Researcher: The starting design is a nanobody against an acyl carrier protein from Nonomuraea.

Target: MRDADPADVDRHVTDIWNTVLAVGPGEADATFGELGGTALAALRMAAQIEDRLGVAIAPVTLLHDGTLGALLGRVRAEHAGRCGP

Starting nanobody: QVQLAESGGGLVQAGGSLRLSCAASGRTSSIYRMGWFRQAPGKERDFVAGINLDDGRTYYADSVKGRFTITRDNYKNTLYLQMDSLKPEDTAVYYCKGAVDNPDIGGAIAVWGQGTLVTVSS

Predicted structure:
Amino acid sequence: MRDADPADVDRHVTDIWNTVLAVGPGEADATFGELGGTALAALRMAAQIEDRLGVAIAPVTLLHDGTLGALLGRVRAEHAGRCGP
Amino acid sequence: QVQLAESGGGLVQAGGSLRLSCAASGRTSSIYRMGWFRQAPGKERDFVAGINLDDGRTYYADSVKGRFTITRDNYKNTLYLQMDSLKPEDTAVYYCKGAVDNPDIGGAIAVWGQGTLVTVSS
């Protein structure tokens, strides 16, 4: 699934975030740290993002208390650069 | 396994206060985050308040900030939700949630209580 379109990118990243962190309905604005994200969770997320989308995200960037929105923006930018128009 | 049980719901007048409890039992050391959610009639379940059990950091839905306080009693394995300045819009079934790490699936799972009803009359 490395060549997913942008809507599929968002869906995959959101699924990974919700699954790894057990996000409940309405928690969308909580940060990685508020959701209890650990270094292990960051490694798992980064590995799943790379597996599904072919995009490498450094796990340490997740530990800076980012949001799902910030992660989506970063993955989209990296994915678009790899696929080209 | 982890089990969660809520209590403390009831009928209260607008402007009043109520405290909900959530007792955790079983493998409670595997829970790393807890929270409260609520479901009003005909609506989807929605977030109220959460607490990270590792560092004690709390976070709240905008609709309850300043009125609701989540706390934890480590001694009793019990999560609390203090609800002040209650409004009729707070009427819902309130659910306790635990996030439990599950390395077998590379992620976490949610464990839910059975819910406790809070009715706020005007």

How does it sit?

Modeller: Every structure and outcome here is a computed prediction, not a measurement. Numbering runs sequentially along each chain, with no antibody scheme.

The nanobody covers a target loop and its flanking helices. Its CDR1 Arg33 hydrogen-bonds to the backbone of target Leu21, Ala22 and Leu35 and forms a salt bridge with Glu27. Binder Tyr59 and Lys97 also engage that glutamate, while framework Phe37 and Phe47 rest against target Pro25. CDR2 lies by target Gly33 and Glu34, and CDR3 reaches Val20 and Arg44. Each step swaps binder residues in the template, the best design so far.

Researcher: Is swapping Asn52 to Asp in CDR2 worth it?

Modeller: Probably not; binding is predicted to fall sharply. Asn52 hydrogen-bonds to the backbone of target Gly33, and the variant has no reliable pose. Aspartate cannot donate that bond and brings negative charge near target Glu34. Since the shape hardly changes, charge is a plausible cause.

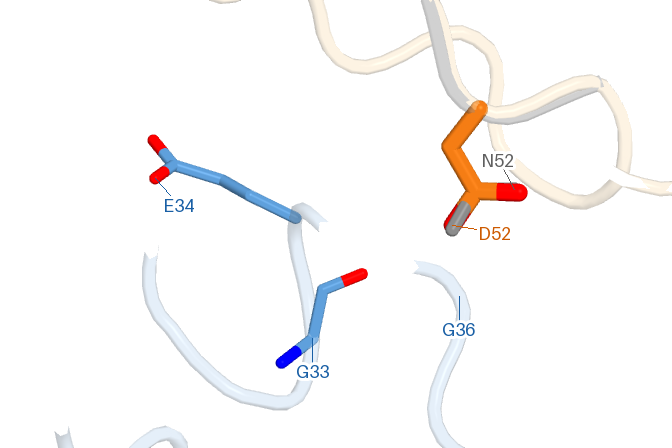
Asn52 to Asp, laid onto the earlier pose near target Gly33, Glu34 and Gly36, with the old side chain gray, the new one orange and target residues blue. Here and below, any dashes link polar atoms that lie close in one sampled model; the description keeps to bonds found in a majority of the models.

Researcher: What is the effect of Arg57 to Pro, Asp101 to Glu, Gly106 to Arg and Gly107 to Asp together?

Modeller: Negative, and strongly so in the prediction. CDR2 Arg57 pairs with target Asp65, CDR3 Asp101 with target Arg44, and both glycines skim target Val20. The variant's placement is uncertain. Adding proline and removing glycines could restrict the loops, but no single swap can be blamed.

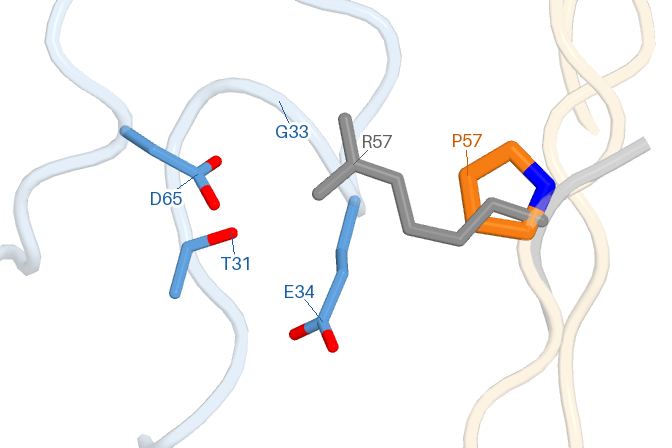
Arg57 to Pro, laid onto the earlier pose near target Thr31, Gly33, Glu34 and Asp65.

Researcher: Is Arg57 to Asn alone worse than the template?

Modeller: No, it is predicted to be equivalent. The arginine's contacts with target Gly33 and Asp65 vanish, and asparagine finds no lasting partner. Binder Ala108 also loses its backbone bond to target Val20. The Asp65 salt bridge appears dispensable, and the template stays.

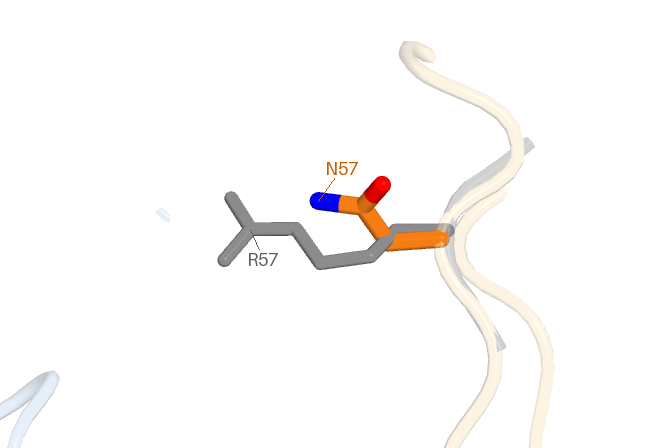
Arg57 to Asn, with the old binder laid onto the new pose and no target residue close enough to draw.

Researcher: What does Ala110 to Tyr in CDR3 do to the strength of the complex?

Modeller: It is expected to weaken it. Ala110 just grazes target Ala22, and with tyrosine no dependable arrangement emerges. There may be too little room for a ring beside that loop.

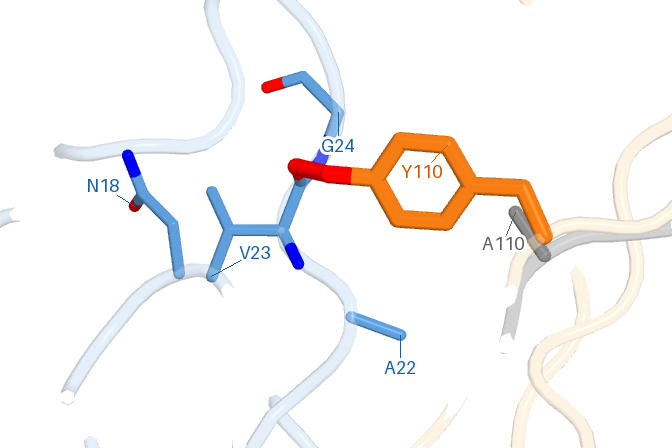
Ala110 to Tyr near target Asn18, Ala22, Val23 and Gly24.

Researcher: Does combining Tyr32 to Leu, Arg33 to Lys, Asn52 to Leu and Gly106 to Arg outperform the template?

Modeller: No, they are predicted to perform alike. Leu32 gives up the tyrosine's contact with target Gly36, which Leu52 now touches in place of the asparagine's bond to Gly33. Lys33 still bonds to the backbone of target Leu21 and Leu35, but loses Ala22 and Glu27. Arg106 adds contacts with target Arg44 and Gln48 and a salt bridge with Asp51. Gains may offset losses, and none of these swaps is kept.

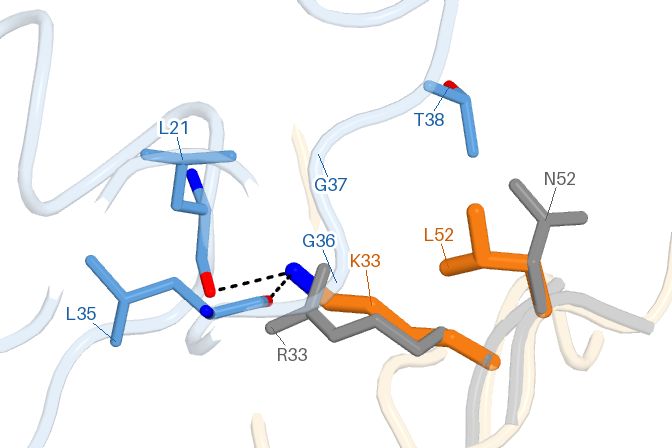
Arg33 to Lys and Asn52 to Leu, with the old binder laid onto the new pose near target Leu21, Leu35, Gly36 and Thr38.

Researcher: Is Asn52 to His worthwhile?

Modeller: Not for binding; no change is expected. Histidine trades the bond to target Gly33 for one to the backbone of Glu34, and leans on that residue. The salt bridges of binder Arg57 and Asp101 go, as does Ala108's bond to target Thr19. Position 52 seems able to hold a ring, though the template is unchanged.

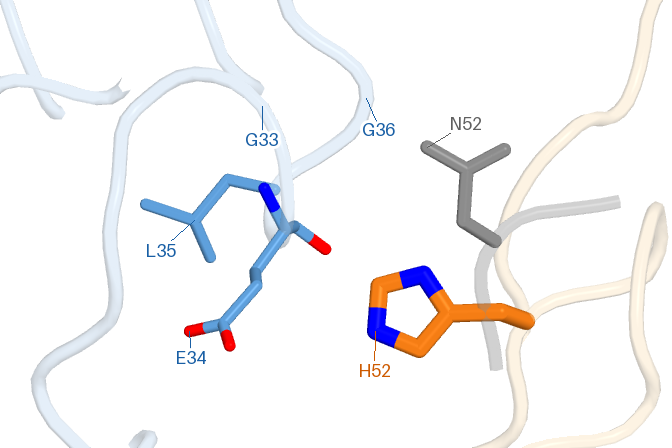
Asn52 to His near target Gly33, Glu34, Leu35 and Gly36.

Researcher: What is the effect of Arg33 to Met, Arg57 to Gln, Tyr59 to Arg and Gly107 to Tyr?

Modeller: Negative, by prediction, and the pose is unresolved. Methionine cannot supply Arg33's hydrogen bonds or charge. CDR2 also loses Tyr59, which bonds to target Glu27 and lies against Ala30 and Glu34. Disturbing two partners of Glu27 could be costly, but the other swaps may contribute.

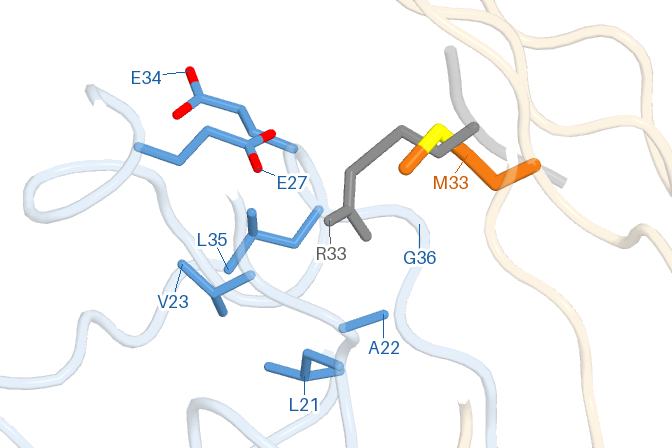
Arg33 to Met near target Leu21, Ala22, Glu27 and Leu35.

Researcher: Is a variant with Arg33 to Lys, Tyr59 to Arg, Gly107 to Tyr and Ile109 to Val worse than the template?

Modeller: Yes, it is predicted to be worse, with no trustworthy pose. In the template, Gly107 and Ile109 only brush the target, around Val20 and Ala22. Lys33 was tolerated in another combination, so suspicion falls on Arg59 and Tyr107, both shared with the previous step, though neither is isolated.

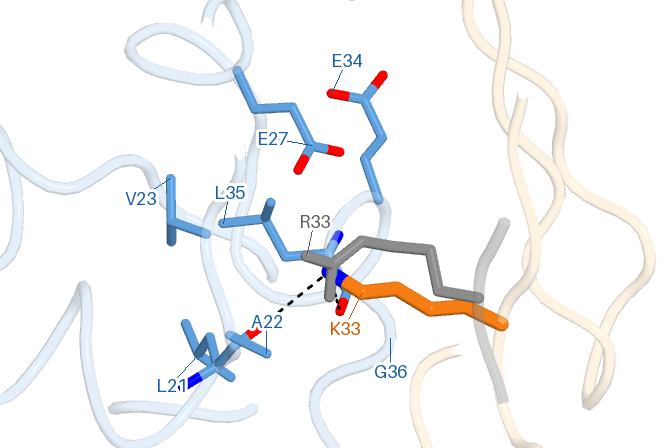
Arg33 to Lys near target Leu21, Ala22, Glu27 and Leu35.

Researcher: What does Lys97 to Asp, at the base of CDR3, do to the complex?

Modeller: Nothing notable is predicted, so lysine stays. It bonds to the backbone of target Ala22 and pairs with Glu27, whereas aspartate holds no consistent contact. The contacts don't explain why a charge reversal costs so little; perhaps binder Arg33 and Tyr59 satisfy Glu27 well enough.

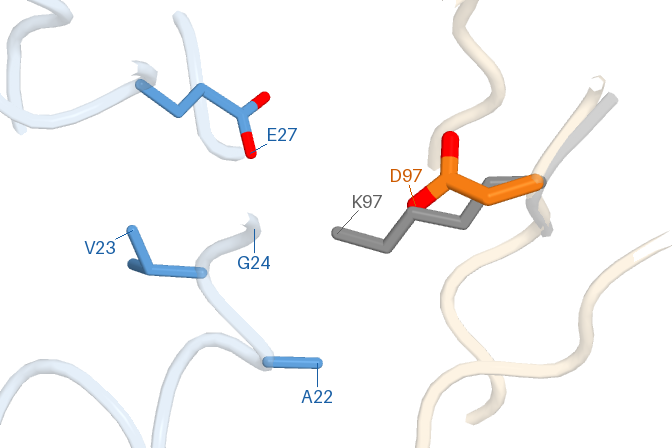
Lys97 to Asp near target Ala22, Val23, Gly24 and Glu27.

Researcher: Do Tyr32 to Trp, Arg33 to Pro, Arg57 to Phe and Gly106 to Asp together outperform the template?

Modeller: No, the variant is predicted to underperform, and where it sits is unclear. Proline can reproduce none of Arg33's hydrogen bonds to the target and may distort CDR1. That is a likely contributor, inseparable from the other three swaps.

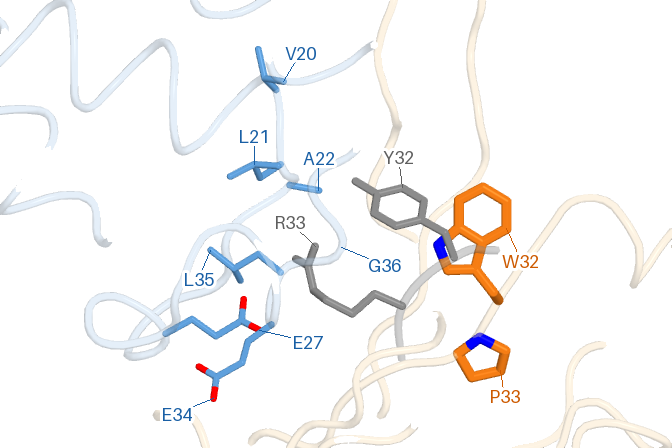
Arg33 to Pro and Tyr32 to Trp, laid onto the earlier pose near target Leu21, Glu27, Leu35 and Gly36.

Researcher: Is Ala108 to Met in CDR3 worth it?

Modeller: Probably, yes. A large gain in binding is predicted. Alanine makes backbone bonds with target Thr19 and Val20 and touches Ala22. Methionine keeps the Val20 bond and settles against Leu21 and Gly36. Its long, flexible, nonpolar side chain seems to cover surface that alanine cannot reach, outweighing the lost contacts, which include binder Asp101's salt bridge with target Arg44. This becomes the template.

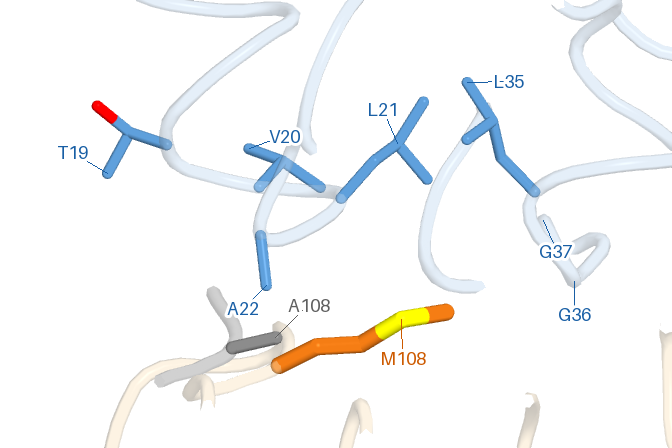
Ala108 to Met near target Val20, Leu21, Ala22 and Gly36.

Researcher: What is the effect of Ala110 to Leu?

Modeller: Negative, with a steep predicted drop. Leucine presses on target Ala22, which alanine only grazes, but binder Met108 loses its bond to target Val20 and its contact with Gly36. Together with the tyrosine result, this suggests that bulk here pushes CDR3 out of place.

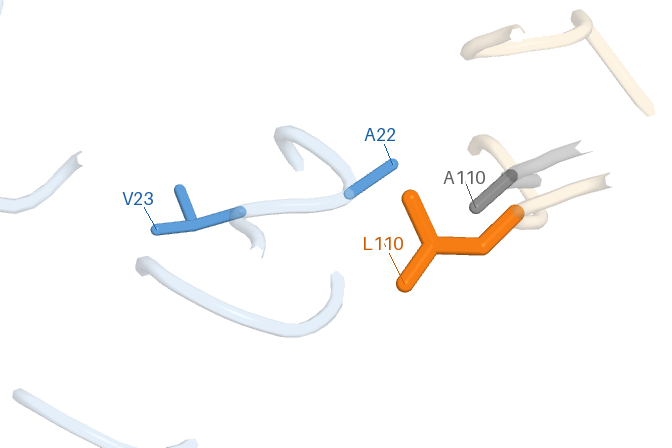
Ala110 to Leu near target Ala22 and Val23.

Researcher: Is the combination of Arg33 to Ala, Arg57 to Ser, Met108 to Phe and Ile109 to Pro worse than the template?

Modeller: Yes, far worse in the prediction, with no convincing pose. It removes Arg33's bonding network, replaces the methionine lying on target Leu21 with a rigid ring, and puts proline next door. Any of these could matter, so phenylalanine at 108 cannot be judged separately.

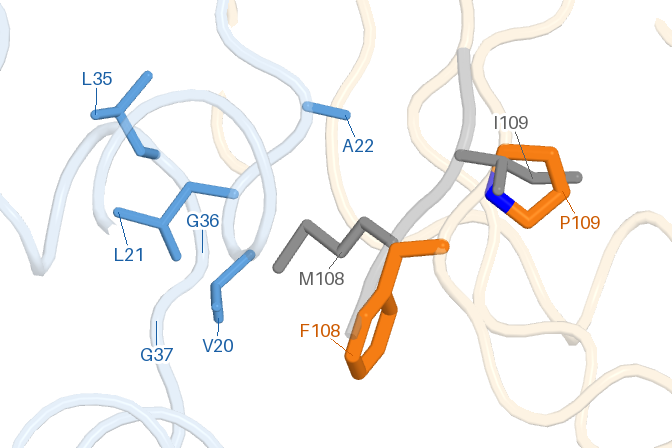
Met108 to Phe and Ile109 to Pro, laid onto the earlier pose near target Val20, Leu21, Ala22 and Gly36.

Researcher: What does Arg33 to Asp alone do to the complex?

Modeller: It is predicted to weaken it greatly, leaving the pose in doubt. Arginine donates hydrogen bonds to the target backbone and complements Glu27. Aspartate is short, cannot donate them and would repel Glu27. This isolates position 33 as important, without separating lost bonds from repulsion.

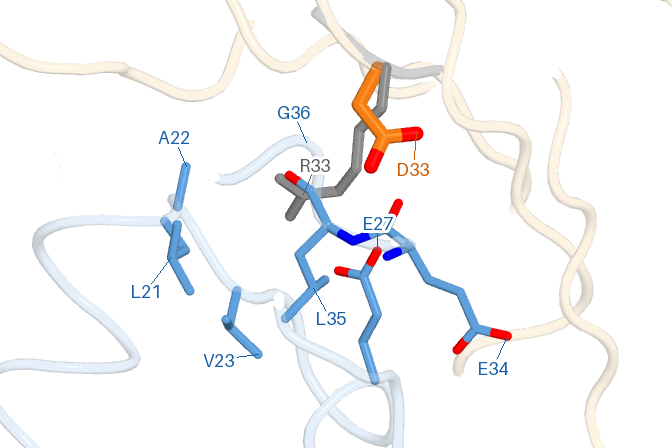
Arg33 to Asp, laid onto the earlier pose near target Leu21, Ala22, Glu27 and Leu35.

Researcher: Does a variant with Arg33 to Val, Arg57 to Asn, Ala99 to Tyr and Gly106 to Ile outperform the template?

Modeller: No, it is expected to underperform badly, and it finds no settled position. Valine lacks Arg33's reach and polarity, while tyrosine adds bulk where CDR3 Ala99 skims target Ala22. Asn57 was harmless on the earlier template, but blame among these swaps remains open.

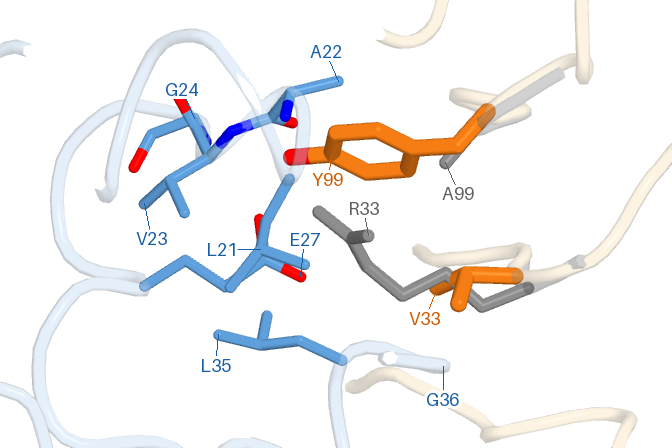
Arg33 to Val and Ala99 to Tyr, laid onto the earlier pose near target Leu21, Ala22, Glu27 and Leu35.

Researcher: Is Asn52 to Phe worth making?

Modeller: Probably, yes. A gain in binding is predicted. The bond to target Gly33 goes, and the ring only brushes Glu34. However, binder Tyr32 now bonds to the backbone of target Glu34 and rests on it and Leu35, while binder Arg57 releases target Gly33 and Asp65. The benefit may be indirect, through a reseating of neighbouring side chains. Phe52 joins the template.

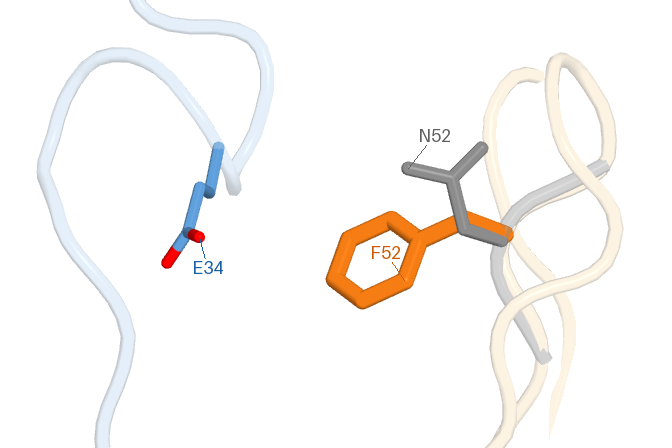
Asn52 to Phe, with the old binder laid onto the new pose near target Glu34.

Researcher: What is the effect of Ala99 to Leu?

Modeller: Negative; the predicted loss is large. Alanine lightly touches target Ala22, and the leucine variant cannot be placed with confidence. Crowding is possible, but such a slight contact explains little.

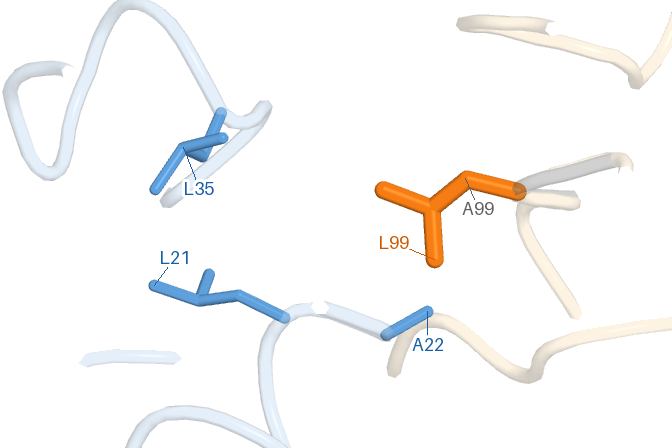
Ala99 to Leu, laid onto the earlier pose near target Leu21, Ala22 and Leu35.

Researcher: Is the variant with Tyr32 to Arg, Asp54 to Ser, Ala99 to Leu and Pro103 to Ala worse than the template?

Modeller: No, it is predicted to be better, and all four swaps are kept. Arg32 retains only the tyrosine's contact with target Gly36. In CDR2, Ser54 skims target Gly33 and Glu34, where aspartate had no stable contact. Leu99 and Ala103 graze target Ala22 and Leu40, as their predecessors do.

The pose shifts. Binder Arg33 and Phe52 now lie against target Glu27, while Phe37 leaves Gly24 and Glu27, and Phe47 trades its backbone bond with Pro25 for packing. A more positive binder may suit this acidic patch, but no swap earns individual credit. Leu99 is harmful alone yet accommodated here, so its effect seems to depend on its surroundings.

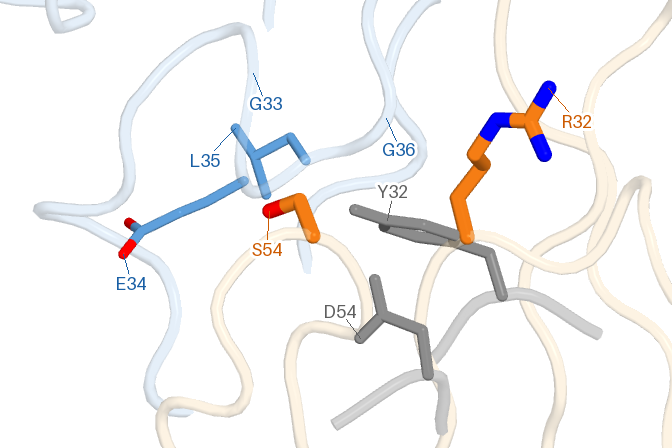
Tyr32 to Arg and Asp54 to Ser near target Gly33, Glu34, Leu35 and Gly36.

Researcher: What does Asp55 to Asn in CDR2 do to the complex?

Modeller: Nothing notable is expected. Aspartate sits against target Glu34, like charge beside like, and asparagine replaces that with a hydrogen bond. The chemistry looks favorable, so the contacts don't explain the flat result. Asp55 stays.

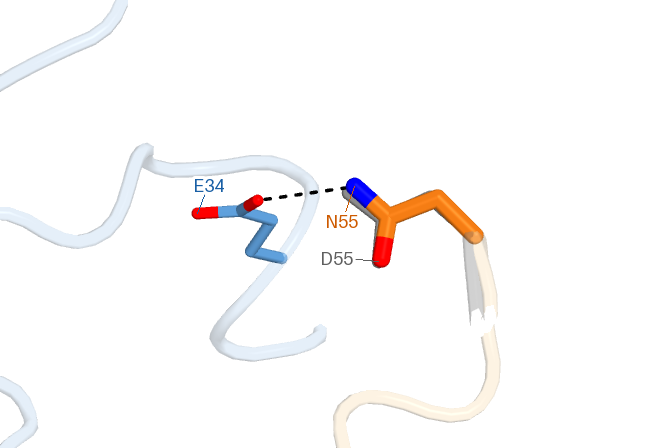
Asp55 to Asn near target Glu34.

Researcher: Which design is best overall?

Modeller: The one carrying Tyr32 to Arg, Asn52 to Phe, Asp54 to Ser, Ala99 to Leu, Pro103 to Ala and Ala108 to Met. It is predicted to bind far better than the start, with a confidently modelled interface.

Final nanobody: QVQLAESGGGLVQAGGSLRLSCAASGRTSSIRRMGWFRQAPGKERDFVAGIFLSDGRTYYADSVKGRFTITRDNYKNTLYLQMDSLKPEDTAVYYCKGLVDNADIGGMIAVWGQGTLVTVSS

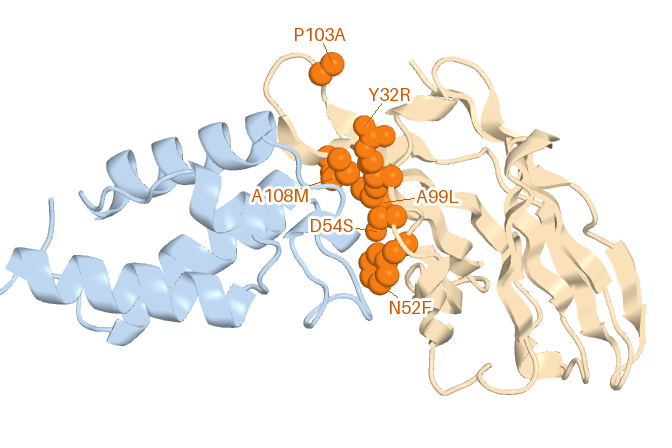
The whole final complex, with the target pale blue, the binder pale orange and side chains that differ from the start as orange spheres.

Researcher: So what does this target want from a binder?

Modeller: The predictions favor a long, positive hydrogen-bond donor at binder position 33, preferably arginine, to engage target Glu27 and the backbone of Leu21, Ala22 and Leu35. They favor methionine at 108, covering target Leu21 and Gly36 while its backbone bonds to Val20, and phenylalanine at 52, which ends up against target Glu27, Ala30 and Glu34. Binder Tyr59 on target Glu27, and Phe37 and Phe47 on Pro25, complete the interface, though none is tested alone.

They disfavor aspartate at binder positions 33 and 52, bulk at 110, and leucine at 99 without its accompanying swaps. The starting salt bridges from binder positions 57, 97 and 101 appear expendable, so a well-seated fit around the target loop seems to matter more than added charge pairs.